# Substitutions in an antibody Fv against a DUF302 protein

The surface covered by this antibody Fv was a largely helical face of a DUF302 domain-containing protein from Reichenbachiella. Aromatic and aliphatic side chains from a helix and neighbouring strands lay beside charged and polar groups.

Target sequence: MSTHRSVGQDPTIYVSPHNIDQTLSNVYVGIDRNSHKYINTLYYQADSTGIGEFVGSVYVVEFSMDHIEDLVSCEPTVAFDLPLKIMIWEEQGDVYLSYVNPFVFKRRYFIKGCDELLDQVNKAMIRIVNDAIRTN

Starting VH and VL sequences: VH: EVQLVQSGAEVKKPGESLKISCKGSGYDTNVPWIAWVRQMPGKGLEWMGMILFLFSITRYSPSFQGQVTISADKSITTAYLQWSSLKASDTAMYYCARGWGVLSLELGYWGQGTLVTVSS VL: DIVMTQTPLSSPVTLGQPASISCRSSQSLLHSNGNNYLSWLQQRPGQPPRLLIYKASNRFSGVPDRFSGSGAGTDFTLKISRVEAEDVGVYYCMQDLQLPFTFGGGTKVEIK

Modelled complex:
Amino acid sequence: MSTHRSVGQDPTIYVSPHNIDQTLSNVYVGIDRNSHKYINTLYYQADSTGIGEFVGSVYVVEFSMDHIEDLVSCEPTVAFDLPLKIMIWEEQGDVYLSYVNPFVFKRRYFIKGCDELLDQVNKAMIRIVNDAIRTN
Amino acid sequence: EVQLVQSGAEVKKPGESLKISCKGSGYDTNVPWIAWVRQMPGKGLEWMGMILFLFSITRYSPSFQGQVTISADKSITTAYLQWSSLKASDTAMYYCARGWGVLSLELGYWGQGTLVTVSS
Amino acid sequence: DIVMTQTPLSSPVTLGQPASISCRSSQSLLHSNGNNYLSWLQQRPGQPPRLLIYKASNRFSGVPDRFSGSGAGTDFTLKISRVEAEDVGVYYCMQDLQLPFTFGGGTKVEIK
């Protein structure tokens, strides 16, 4: 069973074996351990009175990595998708993590070059998620 | 400069409740992990658990899960350790400690300790 | 739980001479990021613990350079190159790789 989508435009979704508090705290530990800079966490709550079907908590953890400004030098409009984000939410008792595949930025903002940096960003996201969902 | 100031020593009887505090100062809007560490008389250190002030996320050692409650009040930068019913075996020194970086878990700053004595 | 074993239990040392304290973990403390999540703490008599070394070998701010940490995996060493009177106390290793975090049993350093 894969927790990873391979399609470039779709968010990559992982299933956490931990509850949402543990998963969120593991993401914070992962950001620190990978020497990234924590910025902020956005919190959203959708309840049963909302107009959509989703009910639950959503956390969006914002962070930065070294040399992220080089991506802006490749294409300034990419800043609309900065800082980097990992989303954590609970749905029907299951806990999920997701991030936007950085190569989606390439198509969205028509970035020419910078593939190596985009790959480094993707690896940084994967490392944080893998740390967060590890069972030991 | 980061400082952690704990509440004063307590003398209690078995069965009584207790809530001790750990107030932080000298650090900014970023919320650290705060850990609680027990040291029984003449013994070593025991990690009890920790709380991240951001969303009050707690993680407990299995040895202390259900035995104590760790909580926080972010508005006054204070963490708490609480017992609903003290036992004589809870007699110990209790330290709070803070990760030295924004989210780091290495316990770089320590409170002065709170001595809890539980005797009939 | 990761068990942390310290040796020796007591280390009497002549003033000005080196001291060496060993810590062994029941599981590797090496993270995939290349760091070993092992800290060394000092507790002087009547005082709270104090962080000396983090991530096996990094000296914490304000810690004298006579303290050094080394090791990897399951075997770690704290060295004091030249013991001073103020170094008397109990030294603990601690792992923060995985929950629950655990301490070694302590090593008492004393001047003989």

Residues were numbered sequentially along each chain, without an antibody numbering scheme. All structures, gains, losses and neutral effects were computed rather than measured. Each mutant was made from the incumbent, the best design so far, and compared with it.

At the start, VH covered the target helix from Asp21 to Val29 and reached target Tyr38, Thr41, Tyr43 and Tyr59. VL met target Arg33 and Asp131.

## VL H31Y

The binder was altered by VL H31Y, and its predicted grip on the target loosened. In CDR-L1, His31 had formed a hydrogen bond with target Asp131. Tyrosine can also donate a hydrogen bond, but its longer reach may have fitted poorly in this setting. The mutant could not be placed reliably, so that explanation remained a guess.

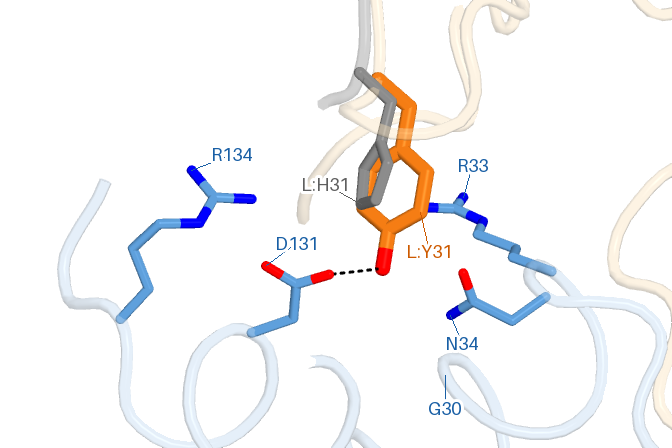
VL H31Y is shown with the old side chain in gray, the new one in orange, and target residues including Arg33, Asn34 and Asp131 in blue. In every panel, a dashed line is a polar contact in that particular model; only those that persist from model to model count as bonds in the text.

## VH L103F

The computed outcome of VH L103F for engagement of the target was essentially no change. Leucine and phenylalanine at this CDR-H3 position both rested against target Tyr28 and Tyr38. Elsewhere, VH Trp33 lost its packing against target Ser25, which may have offset any benefit from the ring. The starting design remained the incumbent.

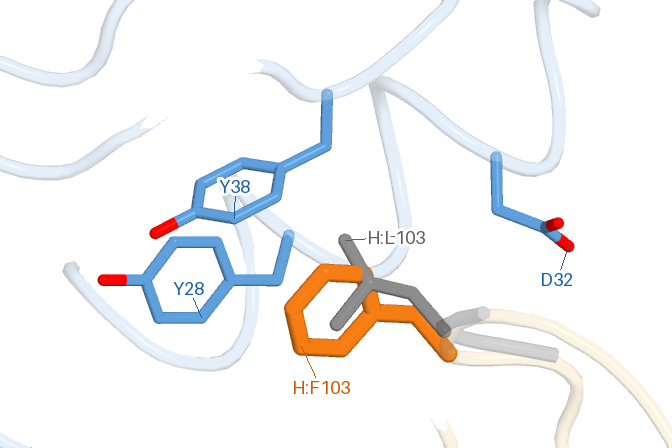
VH L103F is shown with target Tyr28, Asp32 and Tyr38.

## VH I57K

Carrying VH I57K, the Fv was predicted to be a far weaker binder than the incumbent. Ile57 in CDR-H2 had lain against target Asp21 and Leu24. Lysine might seem a natural partner for the aspartate, but no dependable bound arrangement emerged. Losing a branched, nonpolar side chain probably cost more than the charge could repay.

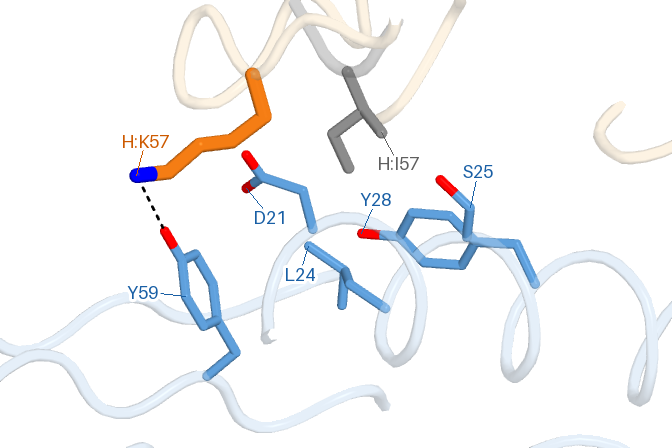
VH I57K is shown with target Asp21, Leu24, Ser25 and Tyr28.

## VH F55D

The modelled interface after VH F55D was plausibly much less stable. Phe55 in CDR-H2 had nestled among target Leu24, Thr41, Tyr43 and Tyr59. Aspartate is short and costly to remove from water, and its position in the complex was uncertain. The starting design seemed to depend on that aromatic packing.

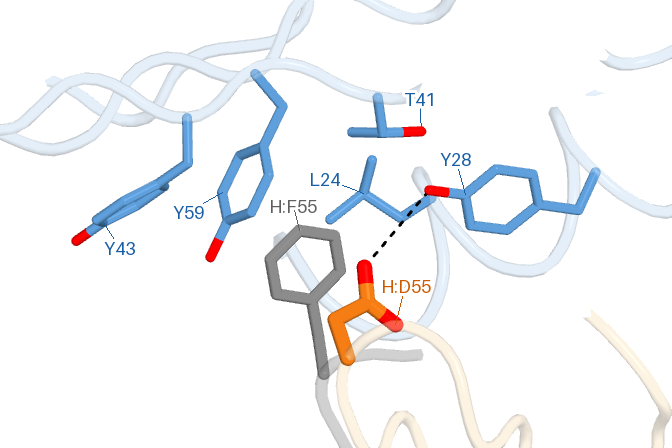
VH F55D is shown with target Leu24, Tyr28, Thr41, Tyr43 and Tyr59.

## VH P32H with VL H31Y and Q98E

Our model estimated that VH P32H with VL H31Y and Q98E boosted binding, and this mutant became the incumbent. VL Tyr31 preserved the hydrogen bond to target Asp131 while packing against that residue and target Arg33. VH His32, like the proline, made no consistent contact, and VL Glu98 only grazed target Arg33 and Asn136.

Elsewhere, VH Val31 gained packing against target Tyr38, and VH Ile57 against target Ser25 and Tyr28. Since VL H31Y alone had been unfavorable, its companions may have helped the loops settle differently, though their separate roles were unresolved.

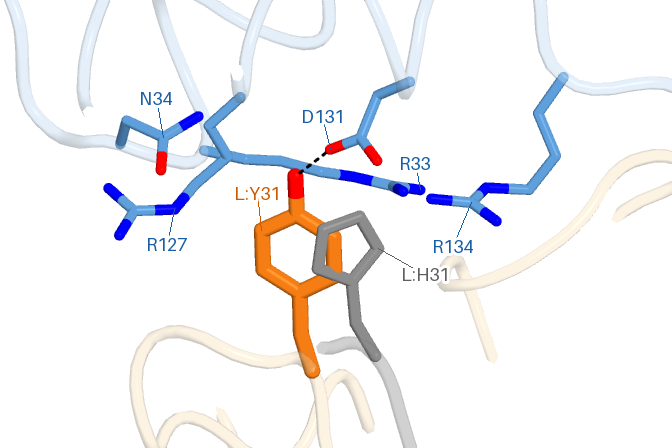
VL H31Y is shown with target Arg33, Asn34, Arg127 and Asp131.

## VH L103F alongside VL Tyr31

Scoring of VH L103F placed its predicted binding above the incumbent's, and it was carried forward. The ring again met target Tyr28 and Tyr38, as leucine had, but this time VH Trp33 gained a contact with target Val29. An aromatic ring offers tyrosines a broad packing surface, an advantage that apparently depended on the substitutions already in place.

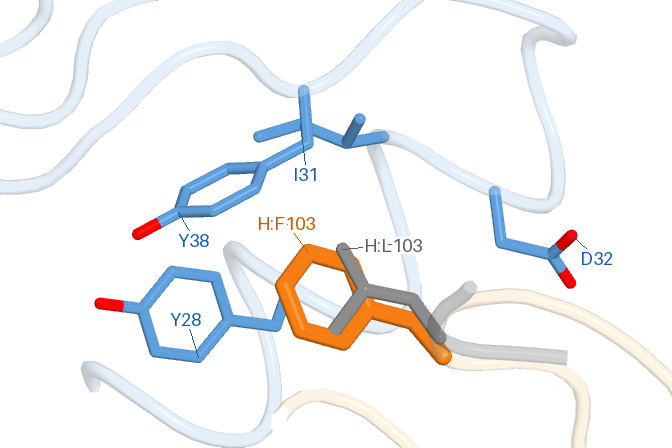
VH L103F is shown with target Tyr28, Ile31, Asp32 and Tyr38.

## VH F55D with VL Y37R and F101L

The binder was altered by VH F55D with VL Y37R and F101L, and its predicted grip tightened. All three were kept. VH Asp55 exchanged packing against target Thr41, Tyr43 and Tyr59 for a hydrogen bond to target Tyr28. VL Tyr37 had leaned on target Arg33, whereas arginine brought a like charge close to it. VL position 101, in CDR-L3, had no lasting target contact with either side chain.

VL Tyr31 also gained a hydrogen bond to target Asn34, while VH Ser104 lost one to target Asp32. These mixed changes did not readily explain the gain, and no single substitution could take the credit.

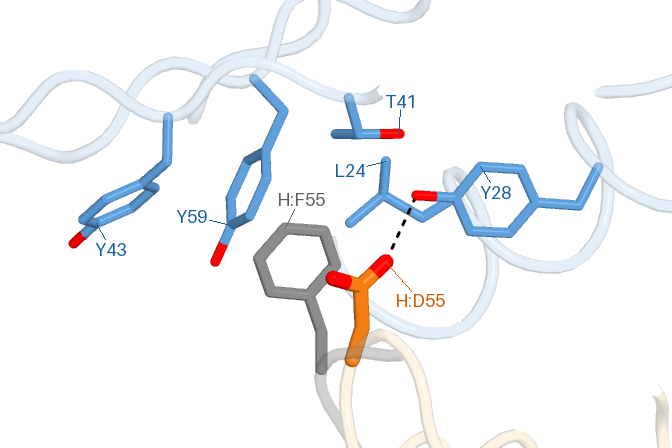
VH F55D is shown with target Tyr28, Thr41, Tyr43 and Tyr59.

## VH D55N and F103L with VL R37Y

For target engagement, the computed outcome of VH D55N and F103L with VL R37Y was a large loss. Locally, little looked amiss: VH Asn55 still bonded to target Tyr28, VH Leu103 met target Tyr28 and Tyr38, and VL Tyr37 returned to packing against target Arg33.

However, VH Trp33 traded target Val29 for Tyr28, VH Leu54 left target Tyr28, and VL Tyr31 lost its bond to target Asn34. The cost may have lain partly in these indirect changes.

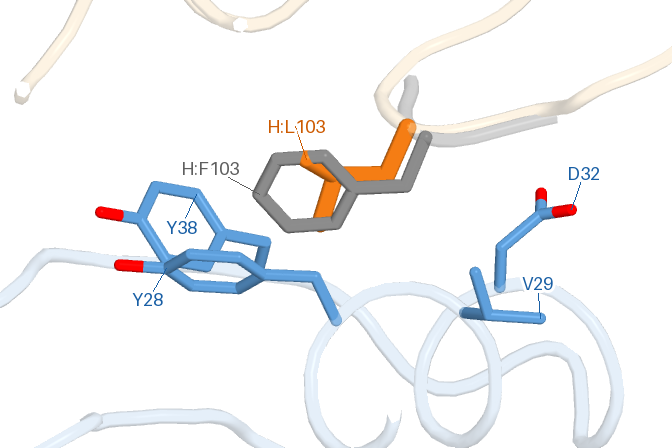
VH F103L is shown with target Tyr28, Val29, Asp32 and Tyr38.

## VH S56N

Carrying VH S56N, the Fv was expected to bind about as well as the incumbent, which was retained. Although its CDR-H2 neighbours touched the target, neither serine nor asparagine did so consistently. The exchange of small polar side chains presumably had little to act on.

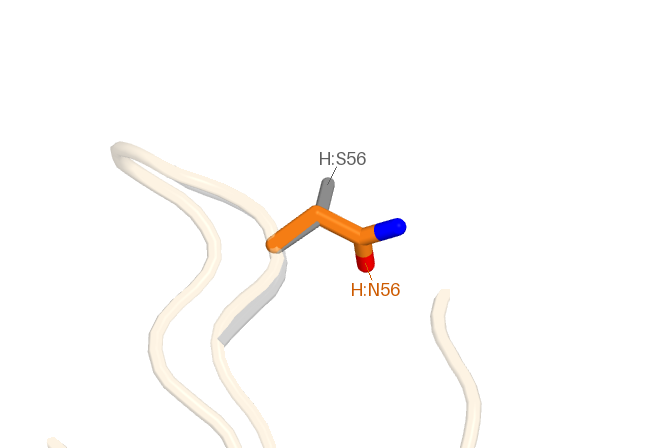
VH S56N is shown with no target residue near enough to be drawn.

## VH F103L and S104N with VL Y31N

After VH F103L and S104N with VL Y31N, the modelled interface was plausibly far less stable. The substitutions removed the VH ring that met target Tyr28 and Tyr38 and the VL ring that met target Arg33, Asn34 and Asp131. They also enlarged VH Ser104 beside target Asp32. With no trustworthy geometry for the mutant, the loss could not be apportioned.

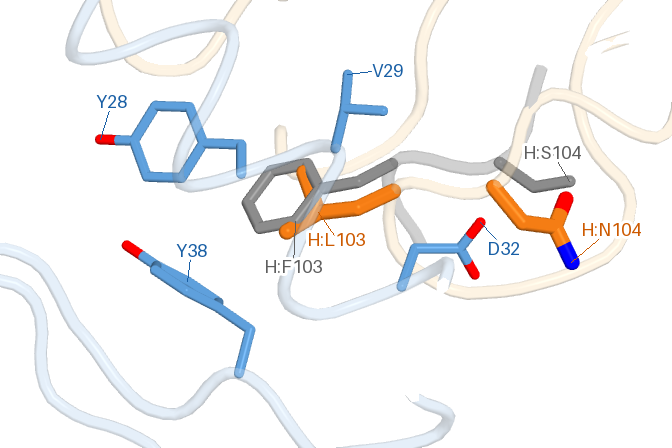
VH F103L and S104N are shown with target Tyr28, Val29, Asp32 and Tyr38.

## VH S104L

Our model estimated that VH S104L sharply diminished binding. Ser104 in CDR-H3 had only brushed target Asp32, yet the leucine mutant could not be positioned with confidence. A bulky nonpolar group may have crowded the carboxylate or disturbed the loop carrying VH Phe103. A faint contact was thus no guarantee of a tolerant position.

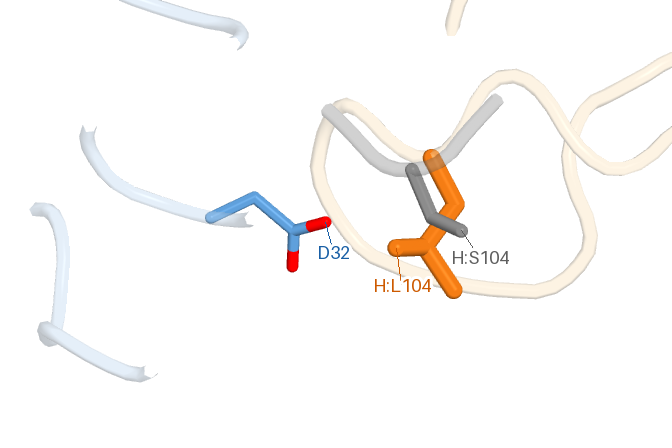
VH S104L is shown with target Asp32.

## VH F103L

Scoring of VH F103L put its predicted binding far below the incumbent's. Leucine still reached target Tyr28 and Tyr38, but VH Trp33 lost target Val29, the contact gained when phenylalanine was adopted. This reversion isolated the value of VH Phe103 in this background and suggested that its ring also helped seat nearby side chains.

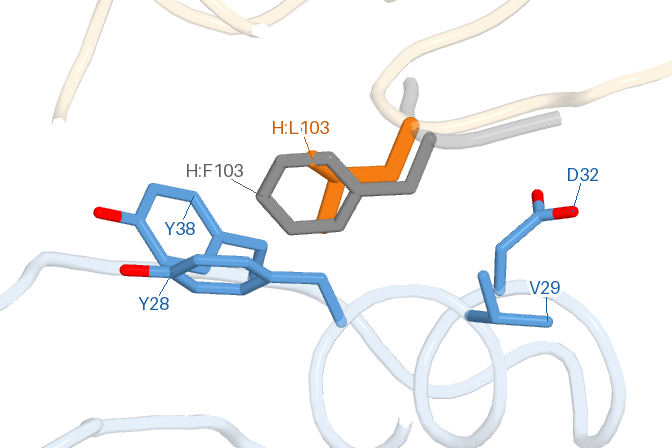
VH F103L is shown beside target Tyr28, Val29, Asp32 and Tyr38.

## VH V102I

The binder was altered by VH V102I, and its predicted grip stayed much as it was. Both side chains at this CDR-H3 position merely skimmed target Asp32 and Tyr38, so the extra carbon apparently found no useful packing. Valine was retained.

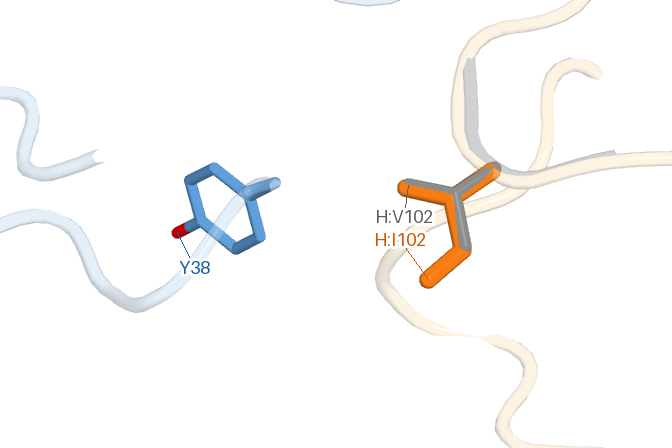
VH V102I is shown with target Tyr38.

## VH V31G and R59S with VL Y31L

The computed outcome of VH V31G and R59S with VL Y31L was a steep loss of engagement. VH Val31 had rested on target Tyr38, while VH Arg59 had lain against target Gln22 and hydrogen-bonded to target Ser25 and Asn26. Glycine and serine lack their reach, and leucine cannot reproduce the hydrogen bonds from VL Tyr31 to target Asn34 and Asp131. Any of these changes could have contributed, and the mutant's placement was unresolved.

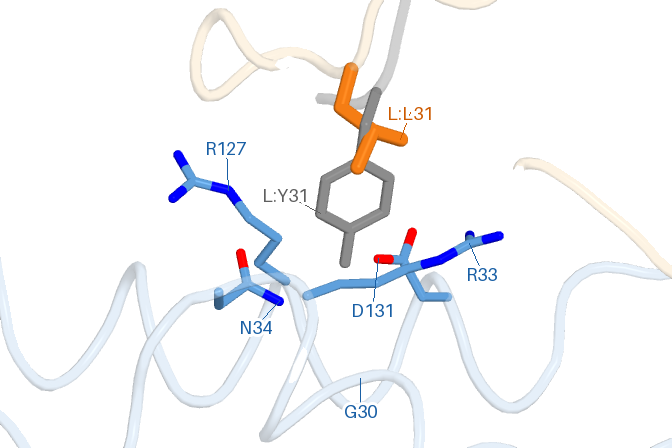
VL Y31L is shown with target Arg33, Asn34, Arg127 and Asp131.

## VH D55F and F103L with VL E98Q

Carrying VH D55F and F103L with VL E98Q, the Fv was predicted to be a weaker binder than the incumbent. VH Phe55 gave up the bond to target Tyr28 and regained target Thr41, Tyr43 and Tyr59. VH Leu103 and VL Gln98 kept their predecessors' partners, and VH Val102 gained packing against target Tyr38. The decline was milder than with VH F103L alone, suggesting that the other reversions partly compensated.

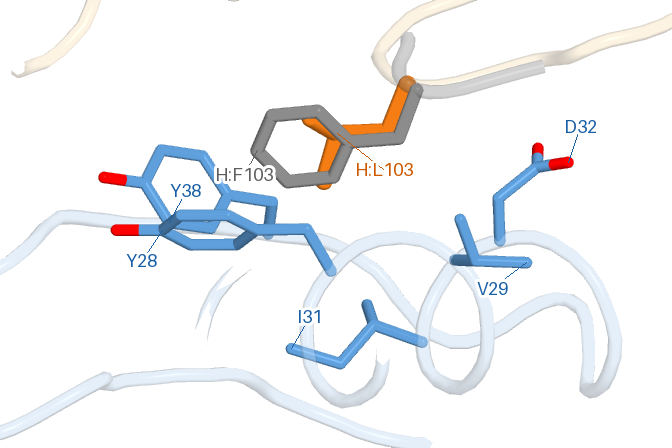
VH F103L is shown with target Tyr28, Val29, Ile31, Asp32 and Tyr38.

## VH L54Q, I57K and R59Q

The modelled interface after VH L54Q, I57K and R59Q was plausibly much less stable. VH Gln54 replaced packing against target Tyr28 with hydrogen bonds to target Tyr28 and Tyr38. VH Lys57 formed a salt bridge with target Asp21 but lost target Tyr28. VH Gln59 bonded to target Gln22 and Ser25, without arginine's bond to target Asn26.

Polar groups must shed water to pair, so the new bonds may have returned less than the nonpolar packing they displaced.

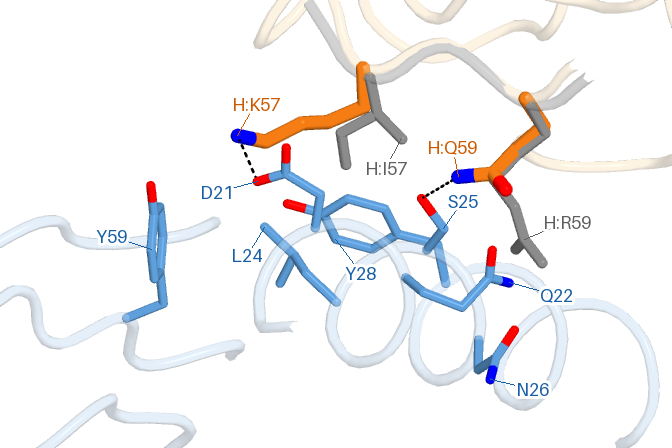
VH I57K and R59Q are shown with target Asp21, Gln22, Ser25, Asn26 and Tyr28.

## The resulting design

The best design carried VH P32H, F55D and L103F with VL H31Y, Y37R, Q98E and F101L. Its predicted binding was far better than the starting design's, and its interface was modelled with confidence.

Final sequences: VH: EVQLVQSGAEVKKPGESLKISCKGSGYDTNVHWIAWVRQMPGKGLEWMGMILFLDSITRYSPSFQGQVTISADKSITTAYLQWSSLKASDTAMYYCARGWGVFSLELGYWGQGTLVTVSS VL: DIVMTQTPLSSPVTLGQPASISCRSSQSLLYSNGNNRLSWLQQRPGQPPRLLIYKASNRFSGVPDRFSGSGAGTDFTLKISRVEAEDVGVYYCMQDLELPLTFGGGTKVEIK

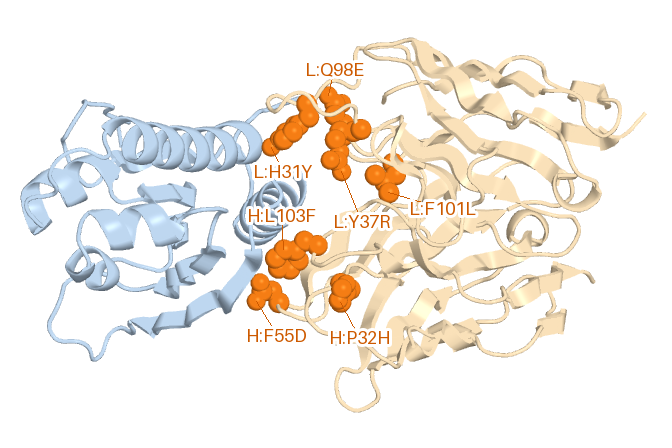
The whole final complex is shown with the target in pale blue, the binder in pale orange, and side chains that differ from the start as orange spheres.

## What the predictions favored

Around target Tyr28, Val29 and Tyr38, the predictions favored aromatic and aliphatic packing. The clearest case was phenylalanine at VH 103, once the background suited it. VH Val31, Trp33, Leu52, Leu54, Ile57 and Leu105 completed that surface, though most were not tested alone.

At the polar margins, the favored design had tyrosine at VL 31, packing against target Arg33 and bonding to target Asn34 and Asp131, and a long hydrogen-bond donor, VH Arg59, reaching target Ser25 and Asn26. VL Asn33 and the backbones of VL Asp96 and Leu97 also held target Arg33. VH 55 accepted aspartate in combination with other substitutions, but aspartate was never shown to surpass phenylalanine.

The predictions argued against lysine at VH 57, bulk in place of VH Ser104, a return to leucine at VH 103, and trading the nonpolar CDR-H2 packing around target Tyr28 for polar bonds.